# A nanobody against an sce7726 family protein

The target was an sce7726 family protein from Enterobacterales.

Target sequence: MDELSFKLKIANYFNETPDKIINFEYPFDYNKRRCDVLIVENDSVTAIEIKSNIDKLTNLKEQLFSYYQAFNTVYVACGDKHINEIKRIKGRFGIIYINNNEIKIVRKAKLKKTLNTRMILDMLDKTSLEKVIGIKMPTKQELIELILITYSQTEIQKIYYKTLKNKLSPIHKIFLKEKGKHITQEDIALLTLKSTRLSIN

Starting nanobody, numbered sequentially along the chain: QVQLVQSGGGLVQAGGSLRLSCAASVRTLSKYDVGWYRQAPGKQRELVADIIGFGITTYADSGKGRFTISRDNAKNTVYLQMNRLKPEDTAVYYCHAESLSDPDNSAWGQGTQVTVSS

Folding the sequences together gives this model.
């Protein structure tokens, strides 16, 4: 089972709860990483790392450390090849088991209430940060520094959830309007792009 | 505890404009998620628009392109500018503020009637 097949099953699983905004390949960790699956809710953000049968687990712990900085709940999704090894790894992450017949949560993620404020602000674009603080500055870093001294940890996390939701909601509404009974590769492609559905990257 | 006082509203002909105001007791409305909601007779209260920070805004489809939410931090006031009003915009409009740091610190304004005649 390849990565696309995992994305299709995950999208179908969460499609039954239309109040969750799903996106794919969202950049984080100062653009050094992309989150395979992102799920945005009102007061939390979930990330899912996909380990297909052809993937290696060599960097999983380093990847998870970065995930914990930006996301309240983190899951690792895997199939038969990796499930036993991943279950032996301790941590906050939950485990989603996927095969041809089923998708199920075999370990629930531990909620992380406190995120890295500097990293989550970096995930927002400069225009959004300007709207947060009400000032234009030459660099994104200057905006981040001003926000960090102006808002508390809790306030910054609320801003983060709302801003992500506002960014992703328009494309997610298109997805909901245009999807059929079964989610397709084109639906995954639509939810992978930050721009219009017609954009091919 | 935040307290909200609304002003504006009234009767207007279709195609007209109104501006609603929501003034707060607290000094830092930018630390609140502030929204305008409306409730027509026999319907549930629905979100119209909201704002966090100085300009992170969301609009419901019913008023998108016609309604603009804005904030004047010097006056500690949030506005809803409503243009090209339609009879179906007739409702009681409420502002709501919720502290970003403490969700139990929230309040509704008293409500303002907006009536759009054909």
């Amino acid at each position: 089972m390849d990565e696309l097949s995992f994305k299709l099953k995950i999208a179908n699983y969460f499609n039954e709860t239309p109040d969750k905004i799903i996106n794919f390949e969202y950049p984080f960790d100062y653009n050094k990483r992309r989150c395979d699956v992102l799920i945005v809710e009102n007061d939390s953000v979930t990330a899912i790392e996909i380990k297909s049968n052809i993937d290696k687990l060599t960097n999983l712990k380093e990847q998870l450390f970065s995930y914990y900085q930006a996301f309240n709940t983190v899951y690792v999704a895997c199939g038969d090849k990796h499930i036993n090894e991943i279950k032996r790894i301790k941590g906050r992450f939950g485990i989603i088991y996927i095969n041809n017949n089923e998708i199920k949560i075999v370990r629930k993620a531990k909620l992380k209430k406190t995120l890295n404020t500097r990293m989550i602000l970096d995930m927002l674009d400069k225009t959004s940060l300007e709207k947060v603080i009400g000032i234009k500055m030459p660099t994104k870093q200057e905006l981040i520094e001003l926000i960090l001294i102006t808002y508390s940890q809790t306030e910054i996390q609320k801003i983060y959830y709302k801003t992500l939701k506002n960014k992703l909601s328009p494309i997610h509404k298109i997805f909901l309007k245009e999807k059929g009974k079964h989610i397709t590769q084109e639906d995954i492609a639509l939810l992978t792009l930050k721009s219009t559905r017609l954009s091919i990257n | 505890q935040v307290q909200l006082v609304q002003s504006g509203g009234g009767l207007v002909q279709a195609g007209g404009s109104l501006r609603l105001s929501c003034a707060a007791s607290v000094r830092t409305l930018s630390k609140y998620d502030v929204g305008w909601y409306r409730q027509a007779p026999g319907k549930q209260r629905e979100l119209v628009a909201d704002i966090i920070g100085f300009g992170i805004t969301t609009y419901a489809d019913s008023g998108k392109g016609r309604f603009t939410i804005s904030r004047d931090n010097a006056k500690n006031t949030v506005y809803l500018q409503m243009n090209r009003l339609k009879p179906e915009d007739t409702a009681v409009y409420y502002c709501h503020a919720e502290s970003l740091s403490d969700p139990d610190n929230s309040a509704w304004g008293q409500g303002t009637q907006v009536t759009v005649s054909s």

The structures and binding effects described here, however plausible, were computed and not measured.

## CDR2 and its neighbours

Round 1 introduced p.Ile56Tyr in CDR2 and p.Asp104Ser in CDR3, and interaction with the target was predicted to be favoured. Tyr56 kept the isoleucine's packing against target Ser128, Lys131, Val132 and Thr163, reached Asn166, and gained a backbone hydrogen bond with Lys131. Nearby, binder Phe54 gained packing on Val132, although it and binder Thr57 each lost a backbone hydrogen bond. Position 104 made no steady contact, so the broader ring was the likelier, though untested, cause. This variant became the best design so far, or the parent.

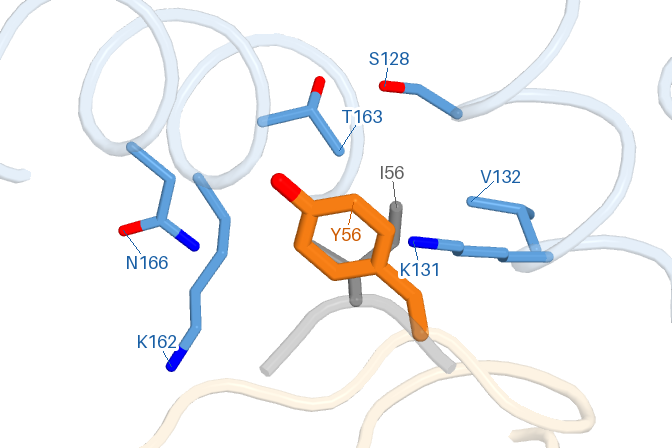
The p.Ile56Tyr site with target Ser128, Lys131, Val132, Lys162, Thr163 and Asn166, showing the old side chain in gray, the new in orange and the target in blue. Each close-up shows one of several predicted models, with close polar atoms joined by dashes; the discussion ignores those that don't recur across predictions.

In round 2, the binder with p.Phe54Asn and p.Tyr56Leu was a weaker predicted hit than the parent. Asn54 added hydrogen bonds to the target backbone but gave up packing on Val132, while Leu56 retained only Thr163 of the tyrosine's partners. The polar gains apparently could not repay the lost aromatic surface, and the parent stayed.

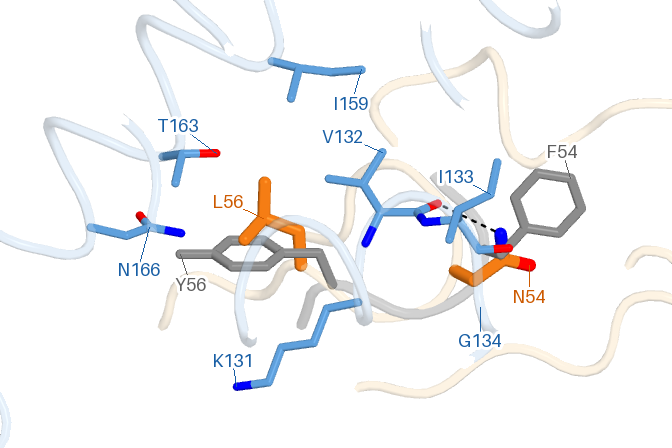
The p.Phe54Asn and p.Tyr56Leu sites with target Lys131 to Gly134, Ile159, Thr163 and Asn166.

In round 3, p.Phe54Val with p.Ser101Asp was predicted to weaken binding greatly. No reliable complex emerged. Phe54 had covered target Val132, Ile133 and Gly134, a span valine may be too short for. In CDR3, Ser101 had rested against target Glu155, which could repel an aspartate. Either change might have been responsible.

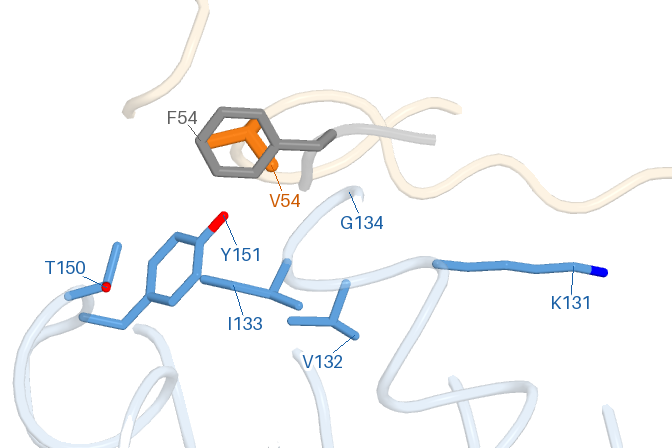
The p.Phe54Val site with target Lys131 to Gly134, Thr150 and Tyr151.

Following p.Tyr56Asp in round 4, the target was expected to be bound far worse than by the parent. The model found no convincing placement for the binder. Although target Lys131 offered a positive charge nearby, a short carboxylate probably could not replace a ring lying across Val132 and Thr163.

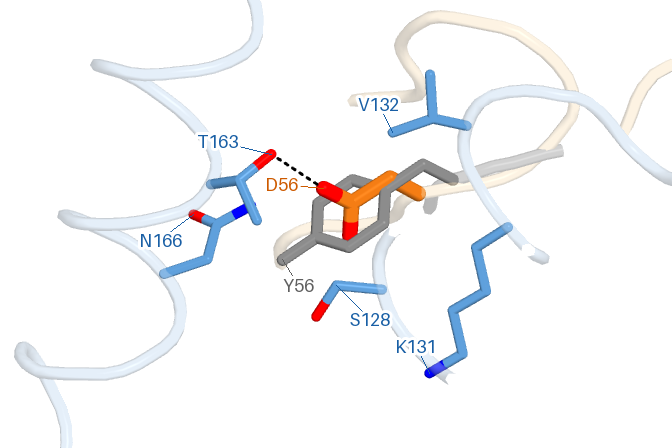
The p.Tyr56Asp site with target Ser128, Lys131, Val132, Thr163 and Asn166.

Under p.Ile52Thr in round 5, the predicted interaction was strongly disfavoured. Ile52 in CDR2 had packed against target Ile159 and Lys162, and with threonine the binding mode became uncertain. Threonine keeps the branched shape but is smaller and carries a hydroxyl, which suggested that this spot needed nonpolar bulk.

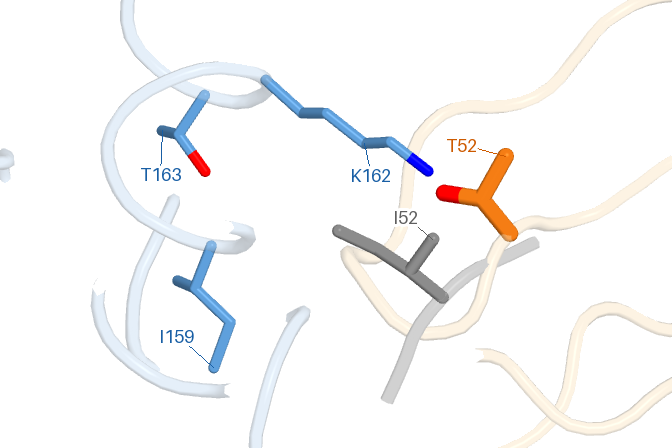
The p.Ile52Thr site with target Ile159, Lys162 and Thr163.

The round 6 binder, with p.Asp33Glu and p.Ile52Gly, was a far weaker predicted hit than the parent. It had no dependable docked structure. Asp33 in CDR1 had formed a salt bridge with target Lys162, and glutamate preserved that charge. Glycine removed the whole side chain that had met target Ile159, making it the more probable culprit.

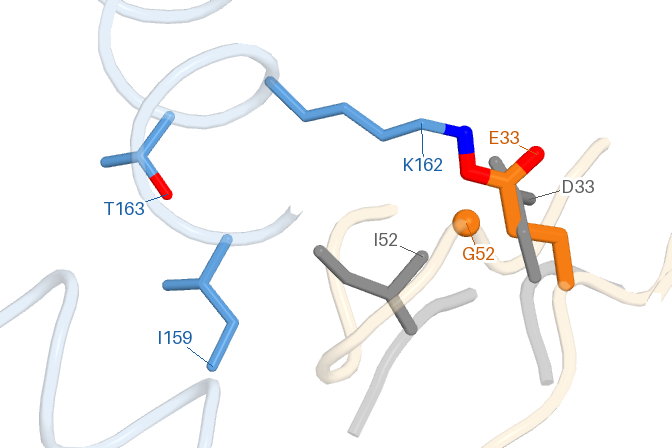
The p.Asp33Glu and p.Ile52Gly sites with target Ile159, Lys162 and Thr163.

## The CDR1 and CDR3 flanks

In round 7, p.Ser30Asp with p.Leu100Phe was computed to weaken binding sharply. The binder could not be placed with confidence. Ser30 in CDR1 had made a backbone hydrogen bond to target Tyr151, while Leu100 in CDR3 had nestled against target Glu155, Lys158 and Ile159. A rigid ring may have crowded that helix, but the aspartate's effect could not be separated.

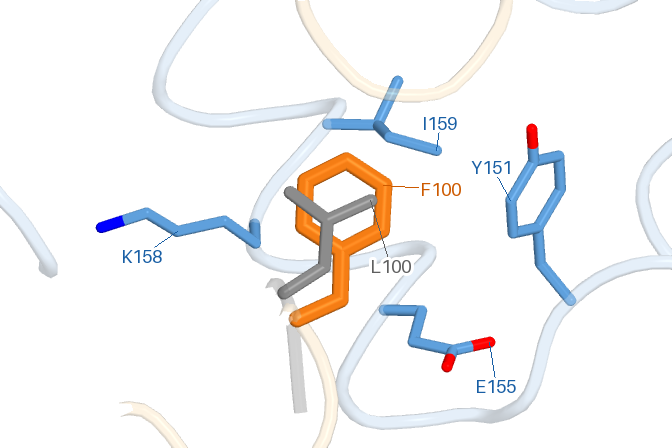
The p.Leu100Phe variant laid onto the parent's pose, with target Tyr151, Glu155, Lys158 and Ile159.

Following p.Asp33Glu alone in round 8, the target was predicted to be bound better than by the parent. The salt bridge to target Lys162 was present before and after, so the contacts did not explain the gain, although the extra methylene may have eased the geometry. The result pointed to Gly52 as the problem in round 6. Glu33 was carried into the new parent.

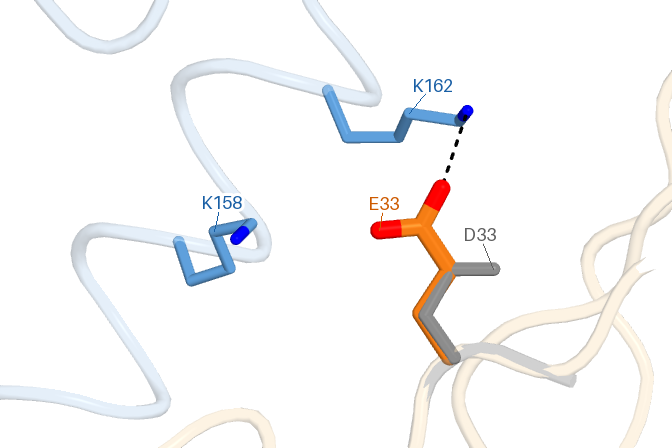
The p.Asp33Glu site with target Lys158 and Lys162.

Under p.Thr58Leu and p.Ser101Thr in round 9, the modelled interaction was heavily disfavoured. No trustworthy arrangement was found. Thr58 in CDR2 had packed on target Asn166 and hydrogen-bonded to it, and leucine is both larger and nonpolar. Thr101 added a methyl group where serine had met target Glu155. Crowding at either site was possible.

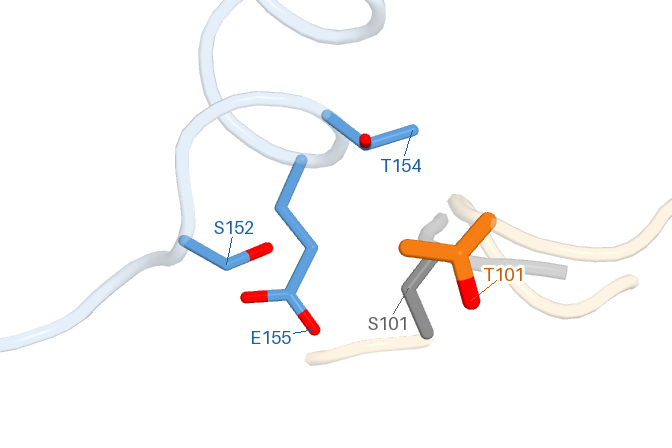
The p.Ser101Thr site with target Ser152, Thr154 and Glu155.

In round 10, the binder with p.Leu100Asn was a much weaker predicted hit. Leucine's contacts with target Glu155, Lys158 and Ile159 gave way to an unresolved binding mode. Asparagine is similar in shape but polar, so leucine's value probably lay in covering Ile159 and the aliphatic stems of the charged residues.

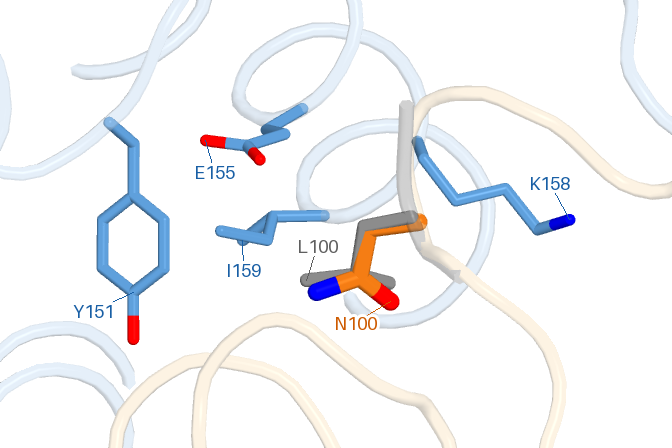
The p.Leu100Asn variant laid onto the parent's pose, with target Tyr151, Glu155, Lys158 and Ile159.

## The CDR2 turn and the interface rim

In round 11, p.Gly53Ser with p.Phe54Trp was predicted to weaken binding severely. The calculation gave no credible complex. Gly53 had only grazed target Val132 and Tyr151, beside the Phe54 ring on Val132 to Gly134. Both mutations added bulk, and losing glycine may also have restricted the loop's backbone.

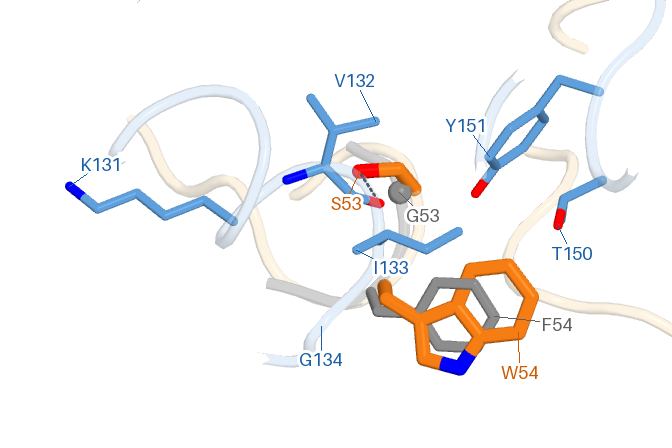
The p.Gly53Ser and p.Phe54Trp sites with target Lys131 to Gly134, Thr150 and Tyr151.

Following p.Tyr56Phe and p.Thr58Ala in round 12, the target was expected to be bound far worse than by the parent. Phe56 reproduced the tyrosine's contacts, whereas Ala58 lost the hydrogen bond to target Asn166 and scarcely reached it. Each mutation removed a hydroxyl, but these modest contact changes did not account for so large a drop.

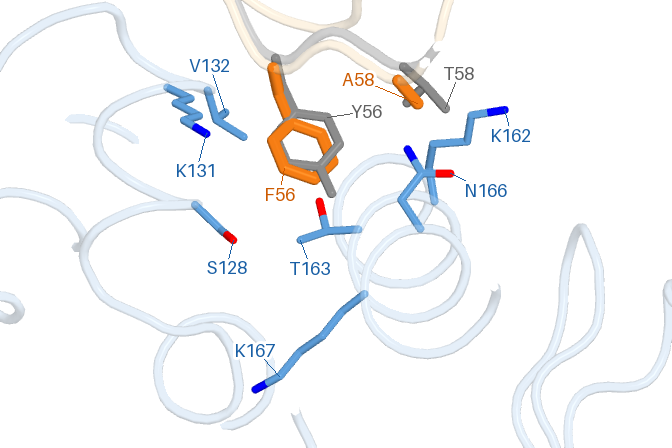
The p.Tyr56Phe and p.Thr58Ala sites with target Ser128, Lys131, Val132, Lys162, Thr163, Asn166 and Lys167.

Under p.Thr58Ser and p.Glu98Ser in round 13, the predicted interaction was favoured. Ser58 only brushed target Asn166, without threonine's hydrogen bond, and Ser98 in CDR3 gave up a salt bridge to target Lys158. The contacts offered no reason for the gain. They did indicate that neither bond was indispensable, which cast doubt on the lost hydrogen bond as the sole cause in round 12. Both serines joined the parent.

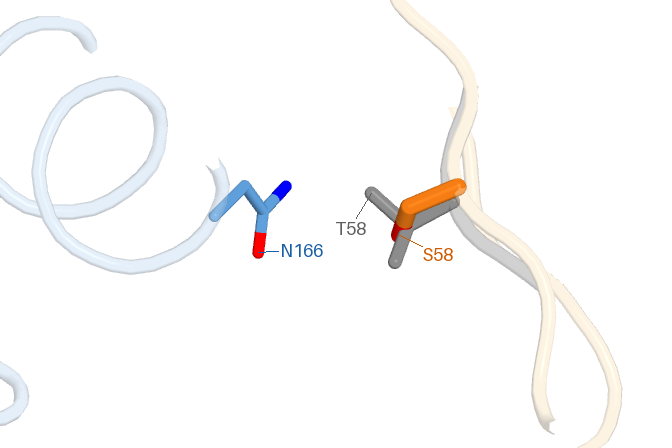
The p.Thr58Ser site with target Asn166.

The round 14 binder, with p.Asp50Gln and p.Gly55Arg, was a far weaker predicted hit. Its position on the target was left in doubt. In CDR2, Gln50 lacked the charge that had paired Asp50 with target Lys162. Arg55 put a long, positive side chain where glycine had hydrogen-bonded to the backbone of target Lys131. Either could have been costly.

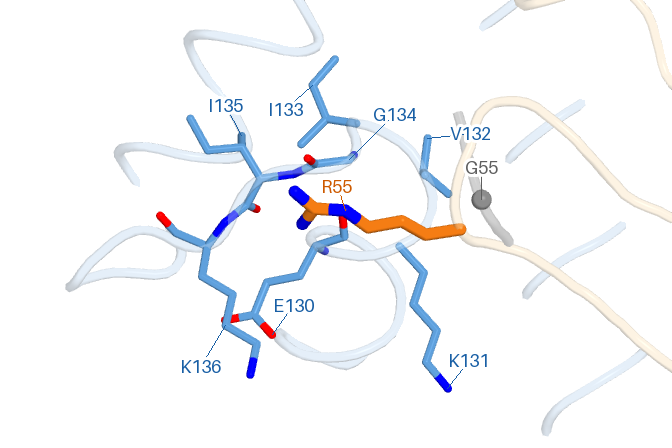
The p.Gly55Arg variant laid onto the parent's pose, with target Glu130 to Lys136.

In round 15, p.Ser30Arg with p.Ile52Pro was computed to weaken binding greatly. Again no firm binding mode appeared. Arginine added bulk at the backbone contact with target Tyr151, while proline probably disturbed the loop and its packing on target Ile159 and Lys162. This agreed with the earlier losses at position 52, without clearing Arg30.

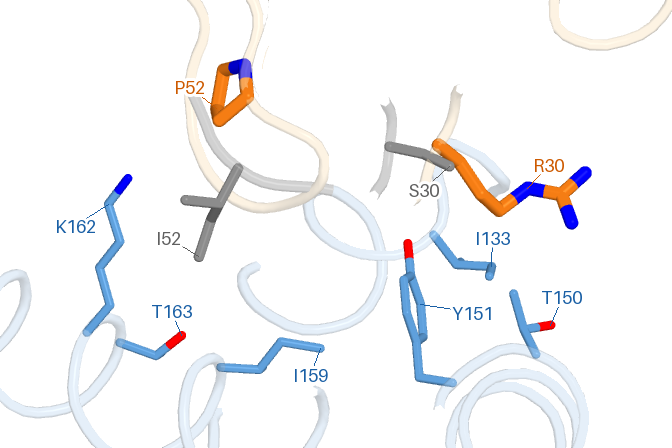
The p.Ser30Arg and p.Ile52Pro sites with target Ile133, Thr150, Tyr151, Ile159, Lys162 and Thr163.

Following p.Asp50Glu and p.Phe54Trp in round 16, the target was predicted to be bound worse than by the parent. Glu50 kept the salt bridge to target Lys162 and added packing on it. Trp54 kept the contacts with target Val132 and Ile133 and extended to Gly134. The added contacts left the decline unexplained. Tryptophan could at least be accommodated here, hinting that Ser53 had contributed in round 11.

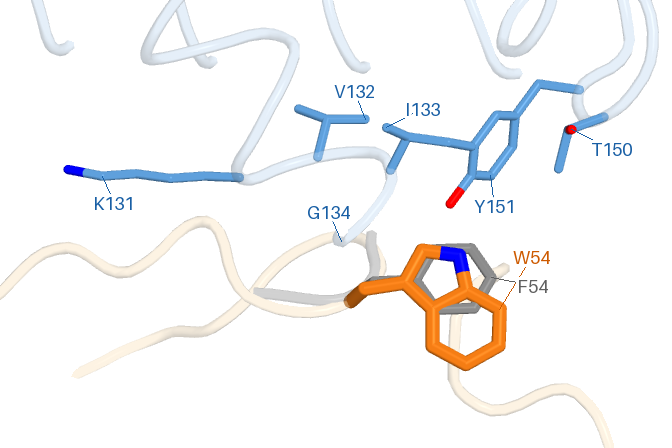
The p.Phe54Trp site with target Lys131 to Gly134, Thr150 and Tyr151.

Under p.Phe54Arg and p.Ser101Phe in round 17, the modelled interaction was strongly disfavoured. No well-defined complex was obtained. Arginine brought charge to the nonpolar target Val132 and Ile133, and phenylalanine brought a large ring to serine's place against target Glu155. Both were plausible mismatches, and neither was tested alone.

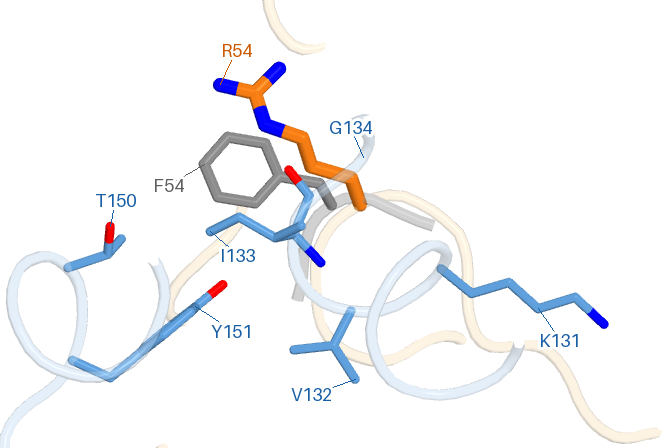
The p.Phe54Arg site with target Lys131 to Gly134, Thr150 and Tyr151.

In round 18, the binder with p.Asn105Asp was predicted to be a comparable hit to the parent. Neither side chain at this CDR3 position made lasting contact with the target, so the new charge presumably had little to act on. The parent was retained.

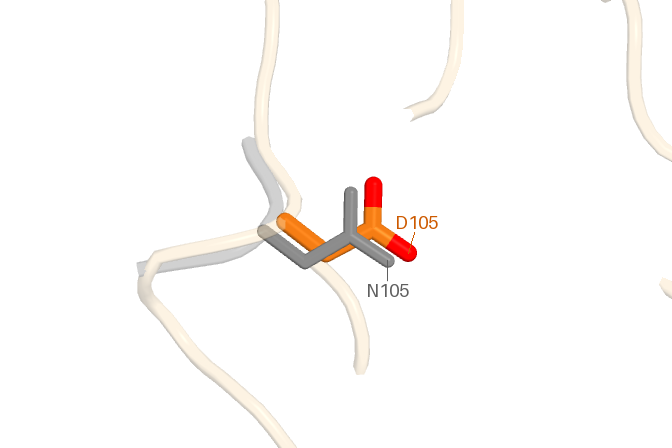
The p.Asn105Asp site, with no target residue close enough to be drawn.

## The interface as a whole

The best design was the round 13 variant, carrying p.Asp33Glu, p.Ile56Tyr, p.Thr58Ser, p.Glu98Ser and p.Asp104Ser. It had a confidently modelled interface and was predicted to bind far better than the starting nanobody.

Final sequence: QVQLVQSGGGLVQAGGSLRLSCAASVRTLSKYEVGWYRQAPGKQRELVADIIGFGYTSYADSGKGRFTISRDNAKNTVYLQMNRLKPEDTAVYYCHASSLSDPSNSAWGQGTQVTVSS

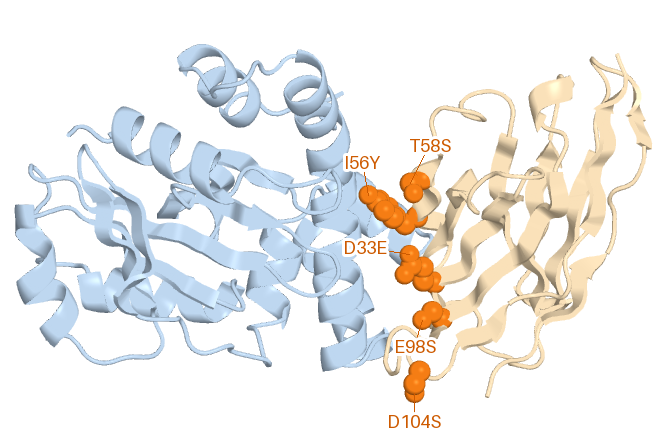
The final complex, with the target in pale blue, the binder in pale orange and the side chains that differ from the start as orange spheres.

The predictions favoured a binder whose CDR2 laid two aromatic rings on the target: Phe54 on Val132 and Ile133, and Tyr56 reaching from Ser128, Lys131 and Val132 to Thr163 and Asn166. Aliphatic side chains at binder Ile52 and Leu100 covered target Ile159. Around this core, binder Glu33 and Asp50 paired with target Lys162, while binder Lys31, which was never varied, paired with target Glu155.

The predictions also favoured keeping binder Gly53, Gly55, Ser30 and Ser101 small, although these were only ever changed alongside other mutations. Serines at binder positions 58 and 98 were preferred as a pair, despite making fewer contacts. The clearest changes to avoid were small polar or charged replacements for binder Ile52, Tyr56 and Leu100, each of which caused a large predicted loss on its own.